# Mutating a minibinder against a bacterial RNA-binding protein

Target, a bacterial RNA-binding protein or one domain of it: MRVSEFGFVRTPLRRELVDLILRGEKTAGAALLVDYESEGEELPPVGERSVLLDYHDEPVGVIETTEVQVVRAADVDEQFARDEGEGFESVADWRVAHERFFGLSTETYREFTGDPNWRFDDDSMVVCERFKLVRTL

Starting minibinder: MEEYEYPSREQRRYFRKLLRAAHKKSGTPPIRISNEQLDSIIRYFRKLSRTRPHNRETFEEFYEYFSRVVPGFASTISKEDFIEVMEEFLR

This is the structural model for those sequences.
Amino acid sequence: MRVSEFGFVRTPLRRELVDLILRGEKTAGAALLVDYESEGEELPPVGERSVLLDYHDEPVGVIETTEVQVVRAADVDEQFARDEGEGFESVADWRVAHERFFGLSTETYREFTGDPNWRFDDDSMVVCERFKLVRTL
Amino acid sequence: MEEYEYPSREQRRYFRKLLRAAHKKSGTPPIRISNEQLDSIIRYFRKLSRTRPHNRETFEEFYEYFSRVVPGFASTISKEDFIEVMEEFLR
């Protein structure tokens, strides 16, 4: 019923990530806990199914959330980084990519938390989601 | 038909990050946007993207829609700053 989206429609990123999921190479993804808290959203429930949309916003699959863990950024392990399927060969590769991406929101998180020194760091809480492809469409 | 397109949490996060980047570029504090407003904006962007290329004219049209849905948006983020951020995020 819900859609699960990776990147924006008609972008190289969307095509790349969706292809990885369809090939079984991407089975994990990450967000910040603060993103859920700032919007008042609950964490994704295990067993939730969603429709996967391709480059053209056409349904191409169904995925199911299989695990959700909240860990410190420093505690993200190599297997999770590899299971994101995006070519991270180590947690260090994962960390560099995610520092750039999460860092775009530093000022907003400072306002939300009331901490003017907030930044994405080792103690930031990361929501680590695992999922599986249930079927193709 | 877009009835199965509940707002994805991923798309909401992407757009909120895009907006945060636009506010940073404009030097203005972020505007609170409801999930209902954001979902309307996401659906409109999908409609545009299916029929229009990702270019300045498309992003200008999207800016105008955004401004209609979110009161005060145009007062805090300029069209030029918005378009520059869209081009960066969608390249």

All structures and binding outcomes here were computed, and none came from a measurement.

## Round 1: p.Phe15Trp

The mutation p.Phe15Trp, in helix 1 of the binder, was predicted to be neutral. Tryptophan lay against target Phe8, as phenylalanine had, and binder Leu18 now reached the same ring. The larger aromatic surface brought no apparent advantage, so the starting sequence remained the working design.

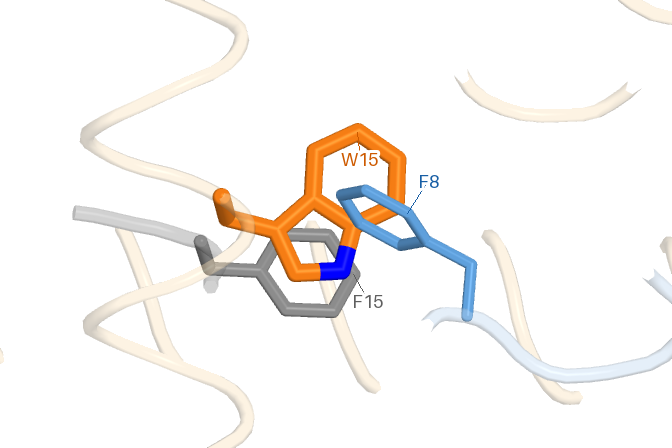
The p.Phe15Trp site beside target Phe8, with the old side chain in gray, the new one in orange and the target in blue. These views use one predicted model apiece and draw its polar contacts as dashes; the text goes by what most predictions agree on, which may be fewer bonds.

## Round 2: p.Arg46Tyr

In helix 2, p.Arg46Tyr came out behind in the prediction and was dropped. Binder Arg46 had formed salt bridges with target Glu5 and Asp57, whereas the mutant could not be placed reliably on the target. Tyrosine can donate a hydrogen bond, but it lacks the positive charge that probably suited this acidic patch.

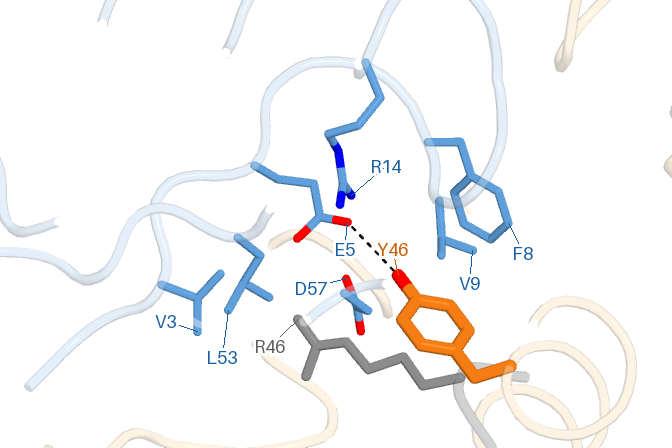
The p.Arg46Tyr site among target residues including Glu5, Arg14 and Asp57.

## Round 3: p.Arg46Phe

With p.Arg46Phe, predicted affinity decreased, and arginine stayed. No dependable binding arrangement emerged, so the new ring's contacts were unknown. A nonpolar side chain would presumably have left the carboxylates of target Glu5 and Asp57 without their partner on helix 2.

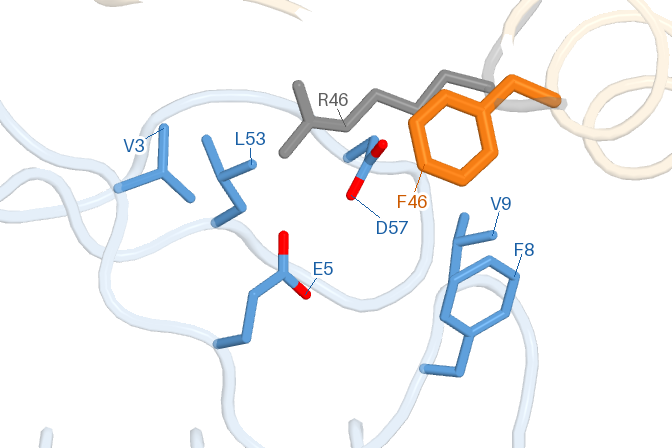
The p.Arg46Phe site with nearby target residues, including Glu5, Val9 and Asp57.

## Round 4: p.Phe15Tyr

The helix 1 mutation p.Phe15Tyr was predicted to be deleterious and was discarded. The original ring had rested on target Phe8, but the mutant's position on the target was uncertain. Tyrosine adds only a hydroxyl, which may have been costly to accommodate in a nonpolar contact.

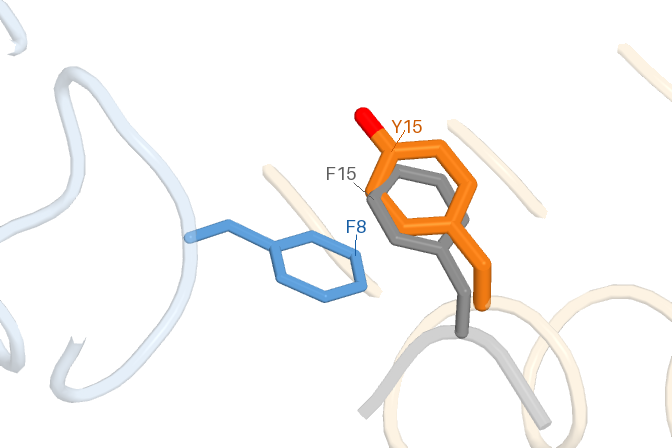
The p.Phe15Tyr mutation next to target Phe8.

## Round 5: p.Tyr6Glu

In the loop before helix 1, p.Tyr6Glu increased predicted affinity and entered the working design. Tyrosine had only grazed target Val3, and glutamate made no lasting contact, so the benefit was probably indirect. Binder Arg13 gained a salt bridge with target Glu41 and a hydrogen bond to the backbone of target Asp35, while binder Lys17 met target Thr108. Binder Tyr14 lost its hold on target Gly7.

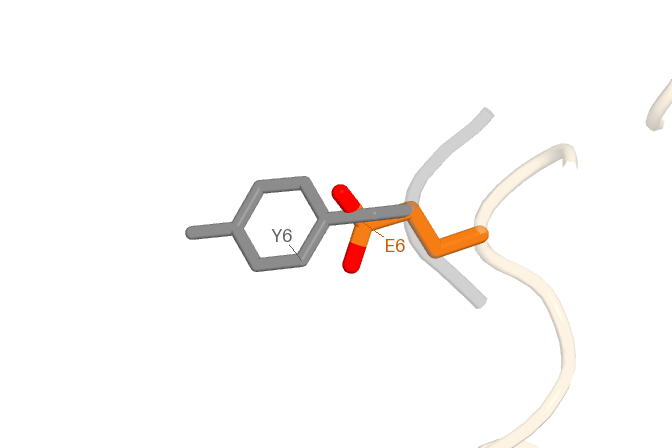
The p.Tyr6Glu site, with the old binder overlaid on the new pose and no target residue near enough to draw.

## Round 6: p.Phe15Tyr

Applied to the updated working design, p.Phe15Tyr came out far behind in the prediction and was rejected. Phenylalanine's contact with target Phe8 again gave way to a complex too uncertain to interpret. Seeing this in both backgrounds strengthened the inference that a hydroxyl was unwelcome at this helix 1 position.

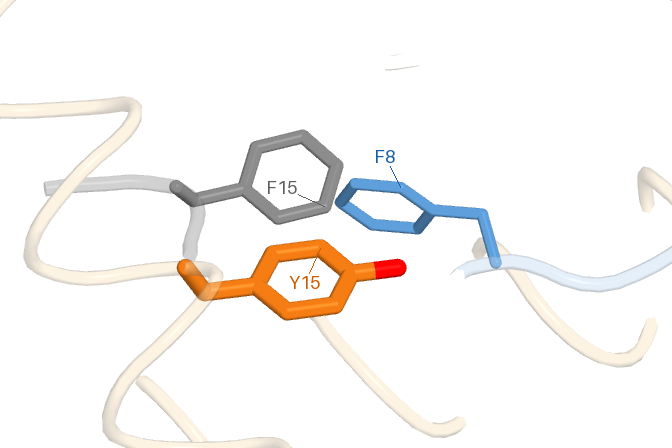
Old and new side chains of p.Phe15Tyr beside target Phe8.

## Round 7: p.Tyr14Phe/p.His54Phe

The pair p.Tyr14Phe/p.His54Phe sharply decreased predicted affinity, and neither mutation was kept. In helix 1, binder Tyr14 had leaned on target Phe8. In the loop after helix 2, binder His54 had lain against target Arg10 and hydrogen-bonded to its backbone.

The double mutant had no trustworthy placement. Phenylalanine's side chain cannot make the histidine's hydrogen bond, a plausible cost, but the effects of the mutations could not be separated.

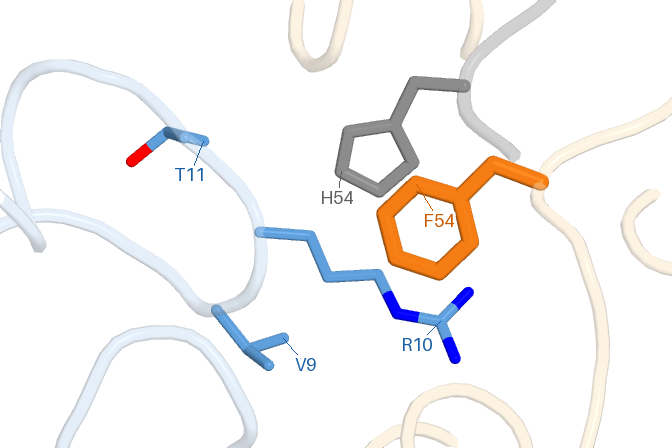
The p.His54Phe site with target Val9, Arg10 and Thr11.

## Round 8: p.Gln11Met/p.Pro30Gly

Together, p.Gln11Met/p.Pro30Gly came out ahead in the prediction, and both were carried forward. In helix 1, binder Met11 gave up glutamine's hydrogen bond to target Glu5 but still packed against target Glu5 and Phe8. Binder Pro30, in a loop, had brushed target Glu111, while glycine made no stable contact.

Elsewhere, binder Glu10 reached target Glu5, and binder Tyr14 recovered its hydrogen bond to the backbone of target Gly7. A flexible, nonpolar methionine may have suited the neighboring aromatic ring, although neither mutation could be credited alone.

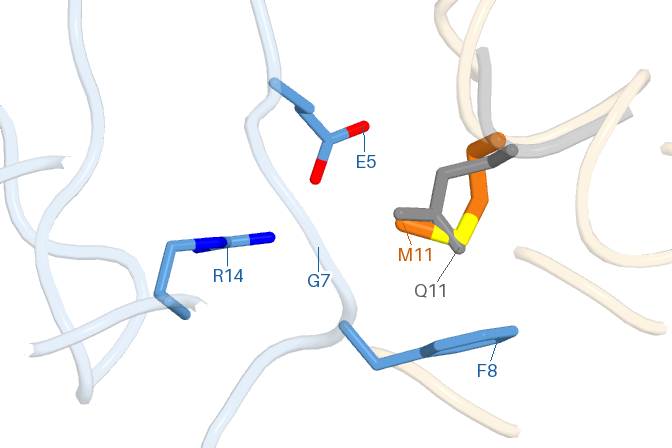
The p.Gln11Met site with target Glu5, Gly7, Phe8 and Arg14.

## Round 9: p.Ser49Val

Introducing p.Ser49Val into helix 2 decreased predicted affinity, so serine was retained. Valine preserved the hydrogen bond from the binder's backbone to target Arg10 and added packing against target Phe8. However, binder Phe45 lost contact with target Val9, as did binder Tyr14 with target Gly7. The branched side chain may have disturbed a close fit.

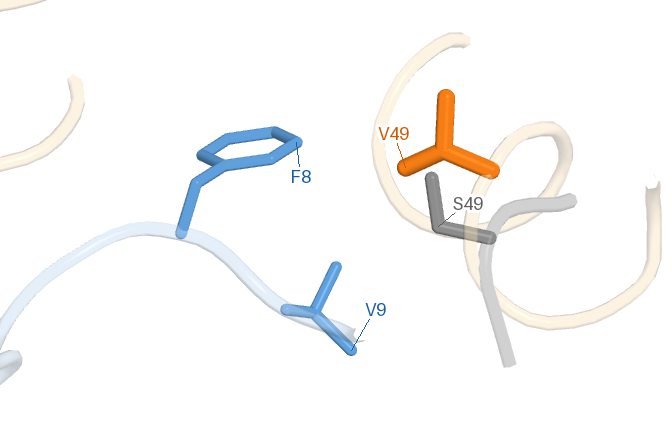
The p.Ser49Val mutation beside target Phe8 and Val9.

## Round 10: p.Phe15Trp

On the current working design, p.Phe15Trp was predicted to be deleterious and was set aside. Either ring contacted target Phe8, but with tryptophan in helix 1, binder Phe45 no longer did. Packing also disappeared between binder Glu10 and target Glu5, and between binder Arg50 and target Asp57. The bulk tolerated in round 1 seemed to displace neighbors in this background.

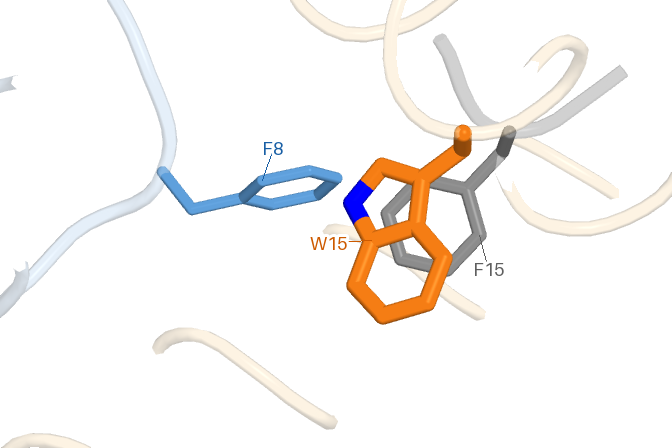
Old and new side chains of p.Phe15Trp beside target Phe8.

## Round 11: p.Tyr14Asp

The helix 1 mutation p.Tyr14Asp was predicted to be beneficial and joined the working design. Aspartate still touched target Phe8 but lost tyrosine's packing and hydrogen bond at target Gly7. Farther away, binder Met1 met target Pro59, binder Ser49 met target Val9, and the backbone of binder Arg52 hydrogen-bonded to target Arg10.

The local contacts did not explain the gain. Possibly the shorter side chain let other parts of the binder settle closer.

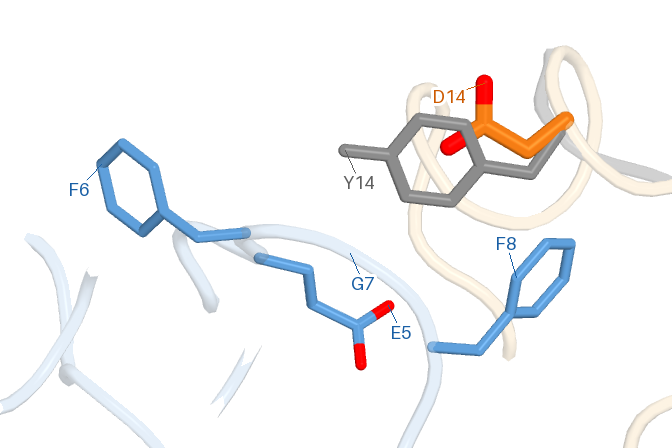
The p.Tyr14Asp site with target Glu5, Phe6, Gly7 and Phe8.

## Round 12: p.Lys24Met/p.Leu90Phe

Combining p.Lys24Met/p.Leu90Phe caused a large decrease in predicted affinity, and the pair was dropped. In helix 1, binder Met24 stayed against target Glu107 but could not keep lysine's salt bridge. In helix 4, binder Phe90 contacted target Phe8 and Thr11, as leucine had.

Binder Phe45 and Ser49 also lost their packing against target Phe8 and Val9, respectively. The missing charge, crowding by the new ring, or both could have been responsible.

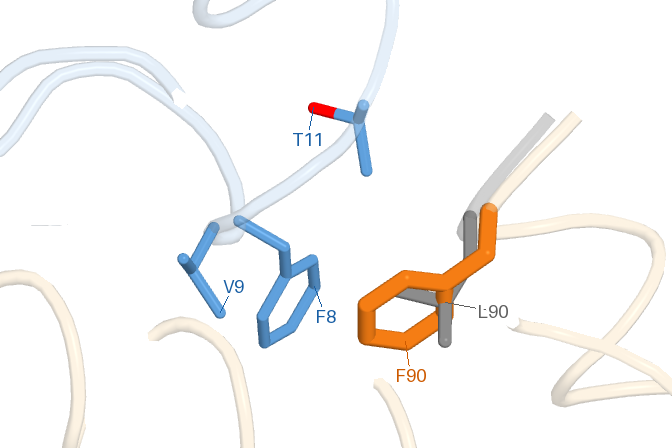
The p.Leu90Phe site with target Phe8, Val9 and Thr11.

## Round 13: p.Pro29Lys

In the loop after helix 1, p.Pro29Lys left predicted affinity about the same and was not adopted. Neither residue engaged the target consistently, so the added charge apparently found no partner. Binder Met1 lost contact with target Glu58 and Pro59 at no evident cost.

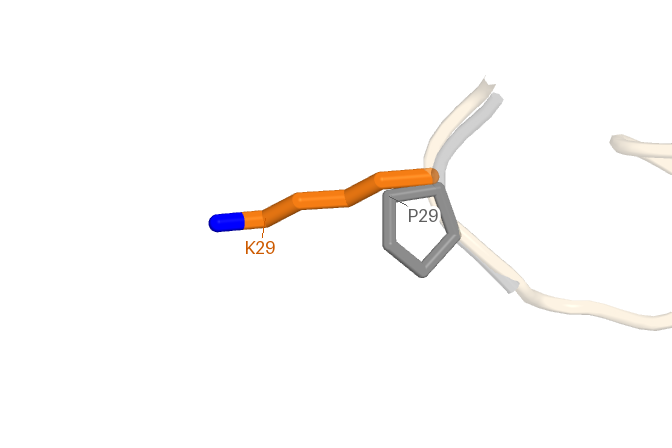
The p.Pro29Lys site, with no target residue close enough to show.

## Round 14: p.Ser49Asn

The helix 2 variant p.Ser49Asn came out far behind in the prediction and was discarded. Like serine, asparagine touched target Val9 and hydrogen-bonded through its backbone to target Arg10. The losses lay elsewhere, including binder Tyr4's packing against target Leu53 and binder Glu10's salt bridge with target Arg2. Since nonpolar valine and polar asparagine both fared worse than serine, size seemed the likelier constraint.

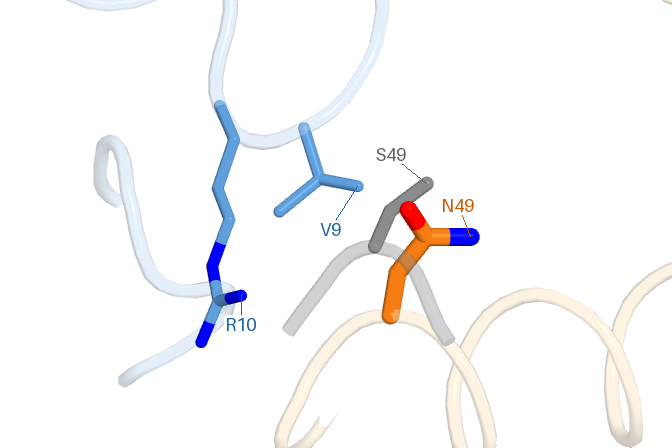
The p.Ser49Asn mutation next to target Val9 and Arg10.

## Round 15: p.Arg91Met

At the binder's C terminus, p.Arg91Met was predicted to be neutral, leaving the working design unchanged. Arginine and methionine each only skimmed target Pro12. With so little contact, exchanging a charged side chain for a nonpolar one appeared to matter little.

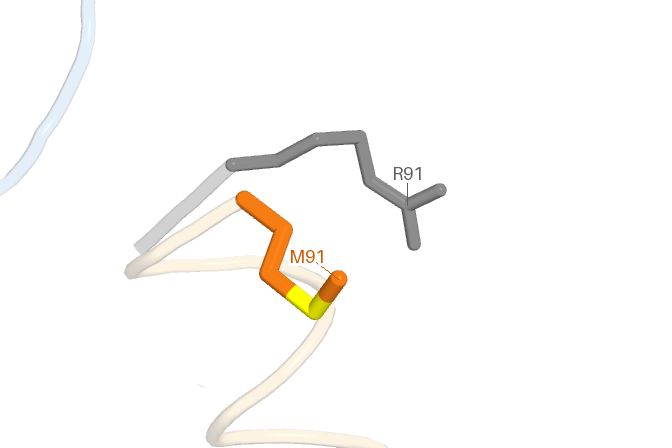
The p.Arg91Met site, with no target residue within drawing distance.

## Round 16: p.Leu90Asn

With p.Leu90Asn in helix 4, predicted affinity decreased steeply, and leucine was kept. Leucine had reached both target Phe8 and Thr11, whereas asparagine touched only the threonine. Binder Arg20 also lost contact with target Thr108. A polar amide was probably a poor substitute for leucine's hydrocarbon surface beside the aromatic ring.

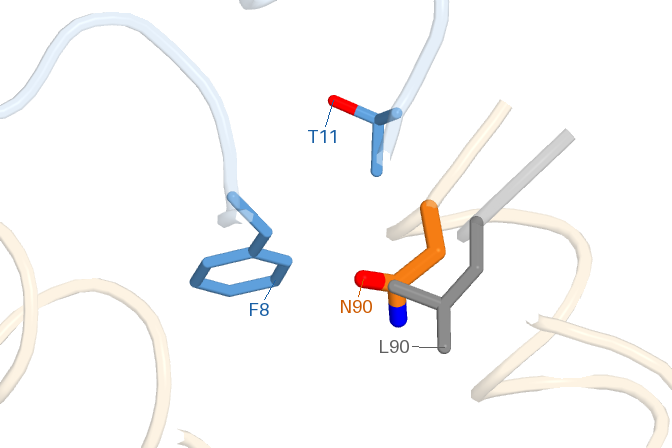
The p.Leu90Asn site with target Phe8 and Thr11.

## Round 17: p.Arg46Asn

The helix 2 mutation p.Arg46Asn was predicted to be deleterious and was not retained. Arginine's salt bridges with target Glu5 and Asp57 gave way to glancing contacts with those residues and target Val9. Although arginine had sat near the like charge of target Arg14, every uncharged replacement tried fell behind it, suggesting that its reach to the carboxylates outweighed any repulsion.

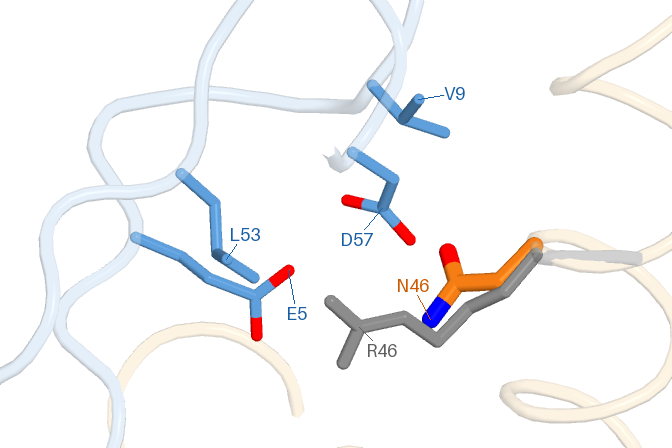
The p.Arg46Asn site with target Glu5, Val9, Leu53 and Asp57.

## Round 18: p.Ser8Thr

Just before helix 1, p.Ser8Thr came out ahead in the prediction and was taken into the working design. Threonine kept serine's hydrogen bond and packing with target Glu5 and also reached target Val3, plausibly through its extra methyl group. Binder Arg9 gained a salt bridge with target Asp35 and was no longer close to the positive charge of target Arg2. Salt bridges from binder Glu10 to target Arg2 and from binder Lys17 to target Asp35 were lost.

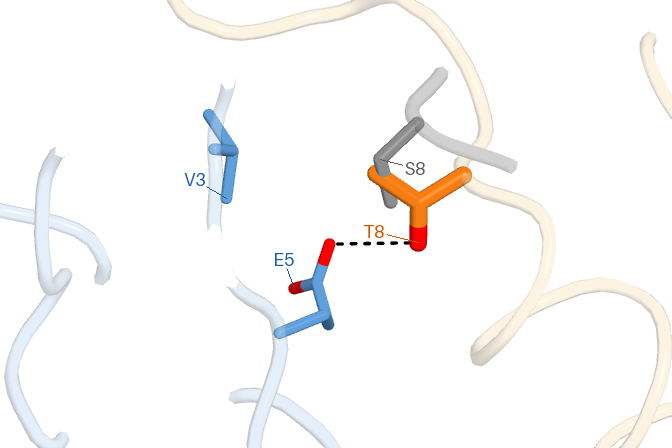
The p.Ser8Thr mutation beside target Val3 and Glu5.

## The resulting design

The best design overall in the predictions: MEEYEEPTREMRRDFRKLLRAAHKKSGTPGIRISNEQLDSIIRYFRKLSRTRPHNRETFEEFYEYFSRVVPGFASTISKEDFIEVMEEFLR

It carried p.Tyr6Glu/p.Ser8Thr/p.Gln11Met/p.Tyr14Asp/p.Pro30Gly and came out far ahead of the starting sequence, with a confidently predicted interface.

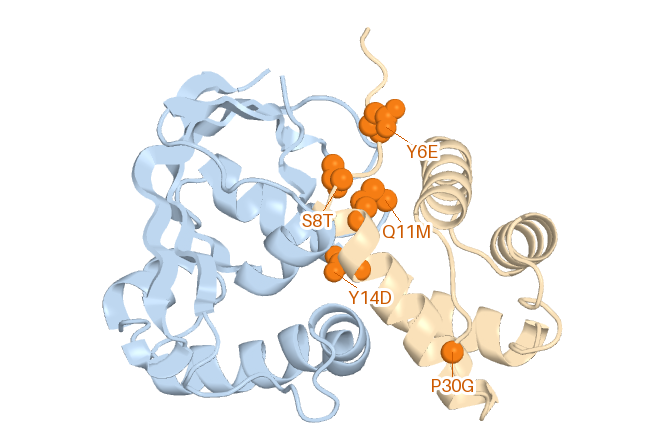
The whole final complex, with the target in pale blue, the binder in pale orange and side chains that differ from the start as orange spheres.

## What the predictions favored against this target

The modelled interface centered on target Phe8, surrounded by binder Met11, Asp14, Phe15, Phe45 and Leu90. The predictions favored mostly nonpolar side chains here, particularly phenylalanine at binder position 15 and leucine at 90, although aspartate outperformed tyrosine at 14. Methionine at 11 was supported only as part of a pair.

Around this center, they favored arginine at binder position 46 for target Glu5 and Asp57, a small serine at 49 beside target Val9 and Arg10, and threonine at 8 for target Val3 and Glu5. Binder Arg9, Arg12, Arg20 and Arg50 also paired with target carboxylates, and binder His54 hydrogen-bonded to the backbone of target Arg10, but none of these was tested alone.

The predictions argued against removing the charge at binder position 46, enlarging 49, placing a polar amide at 90, or adding a hydroxyl or extra bulk at 15.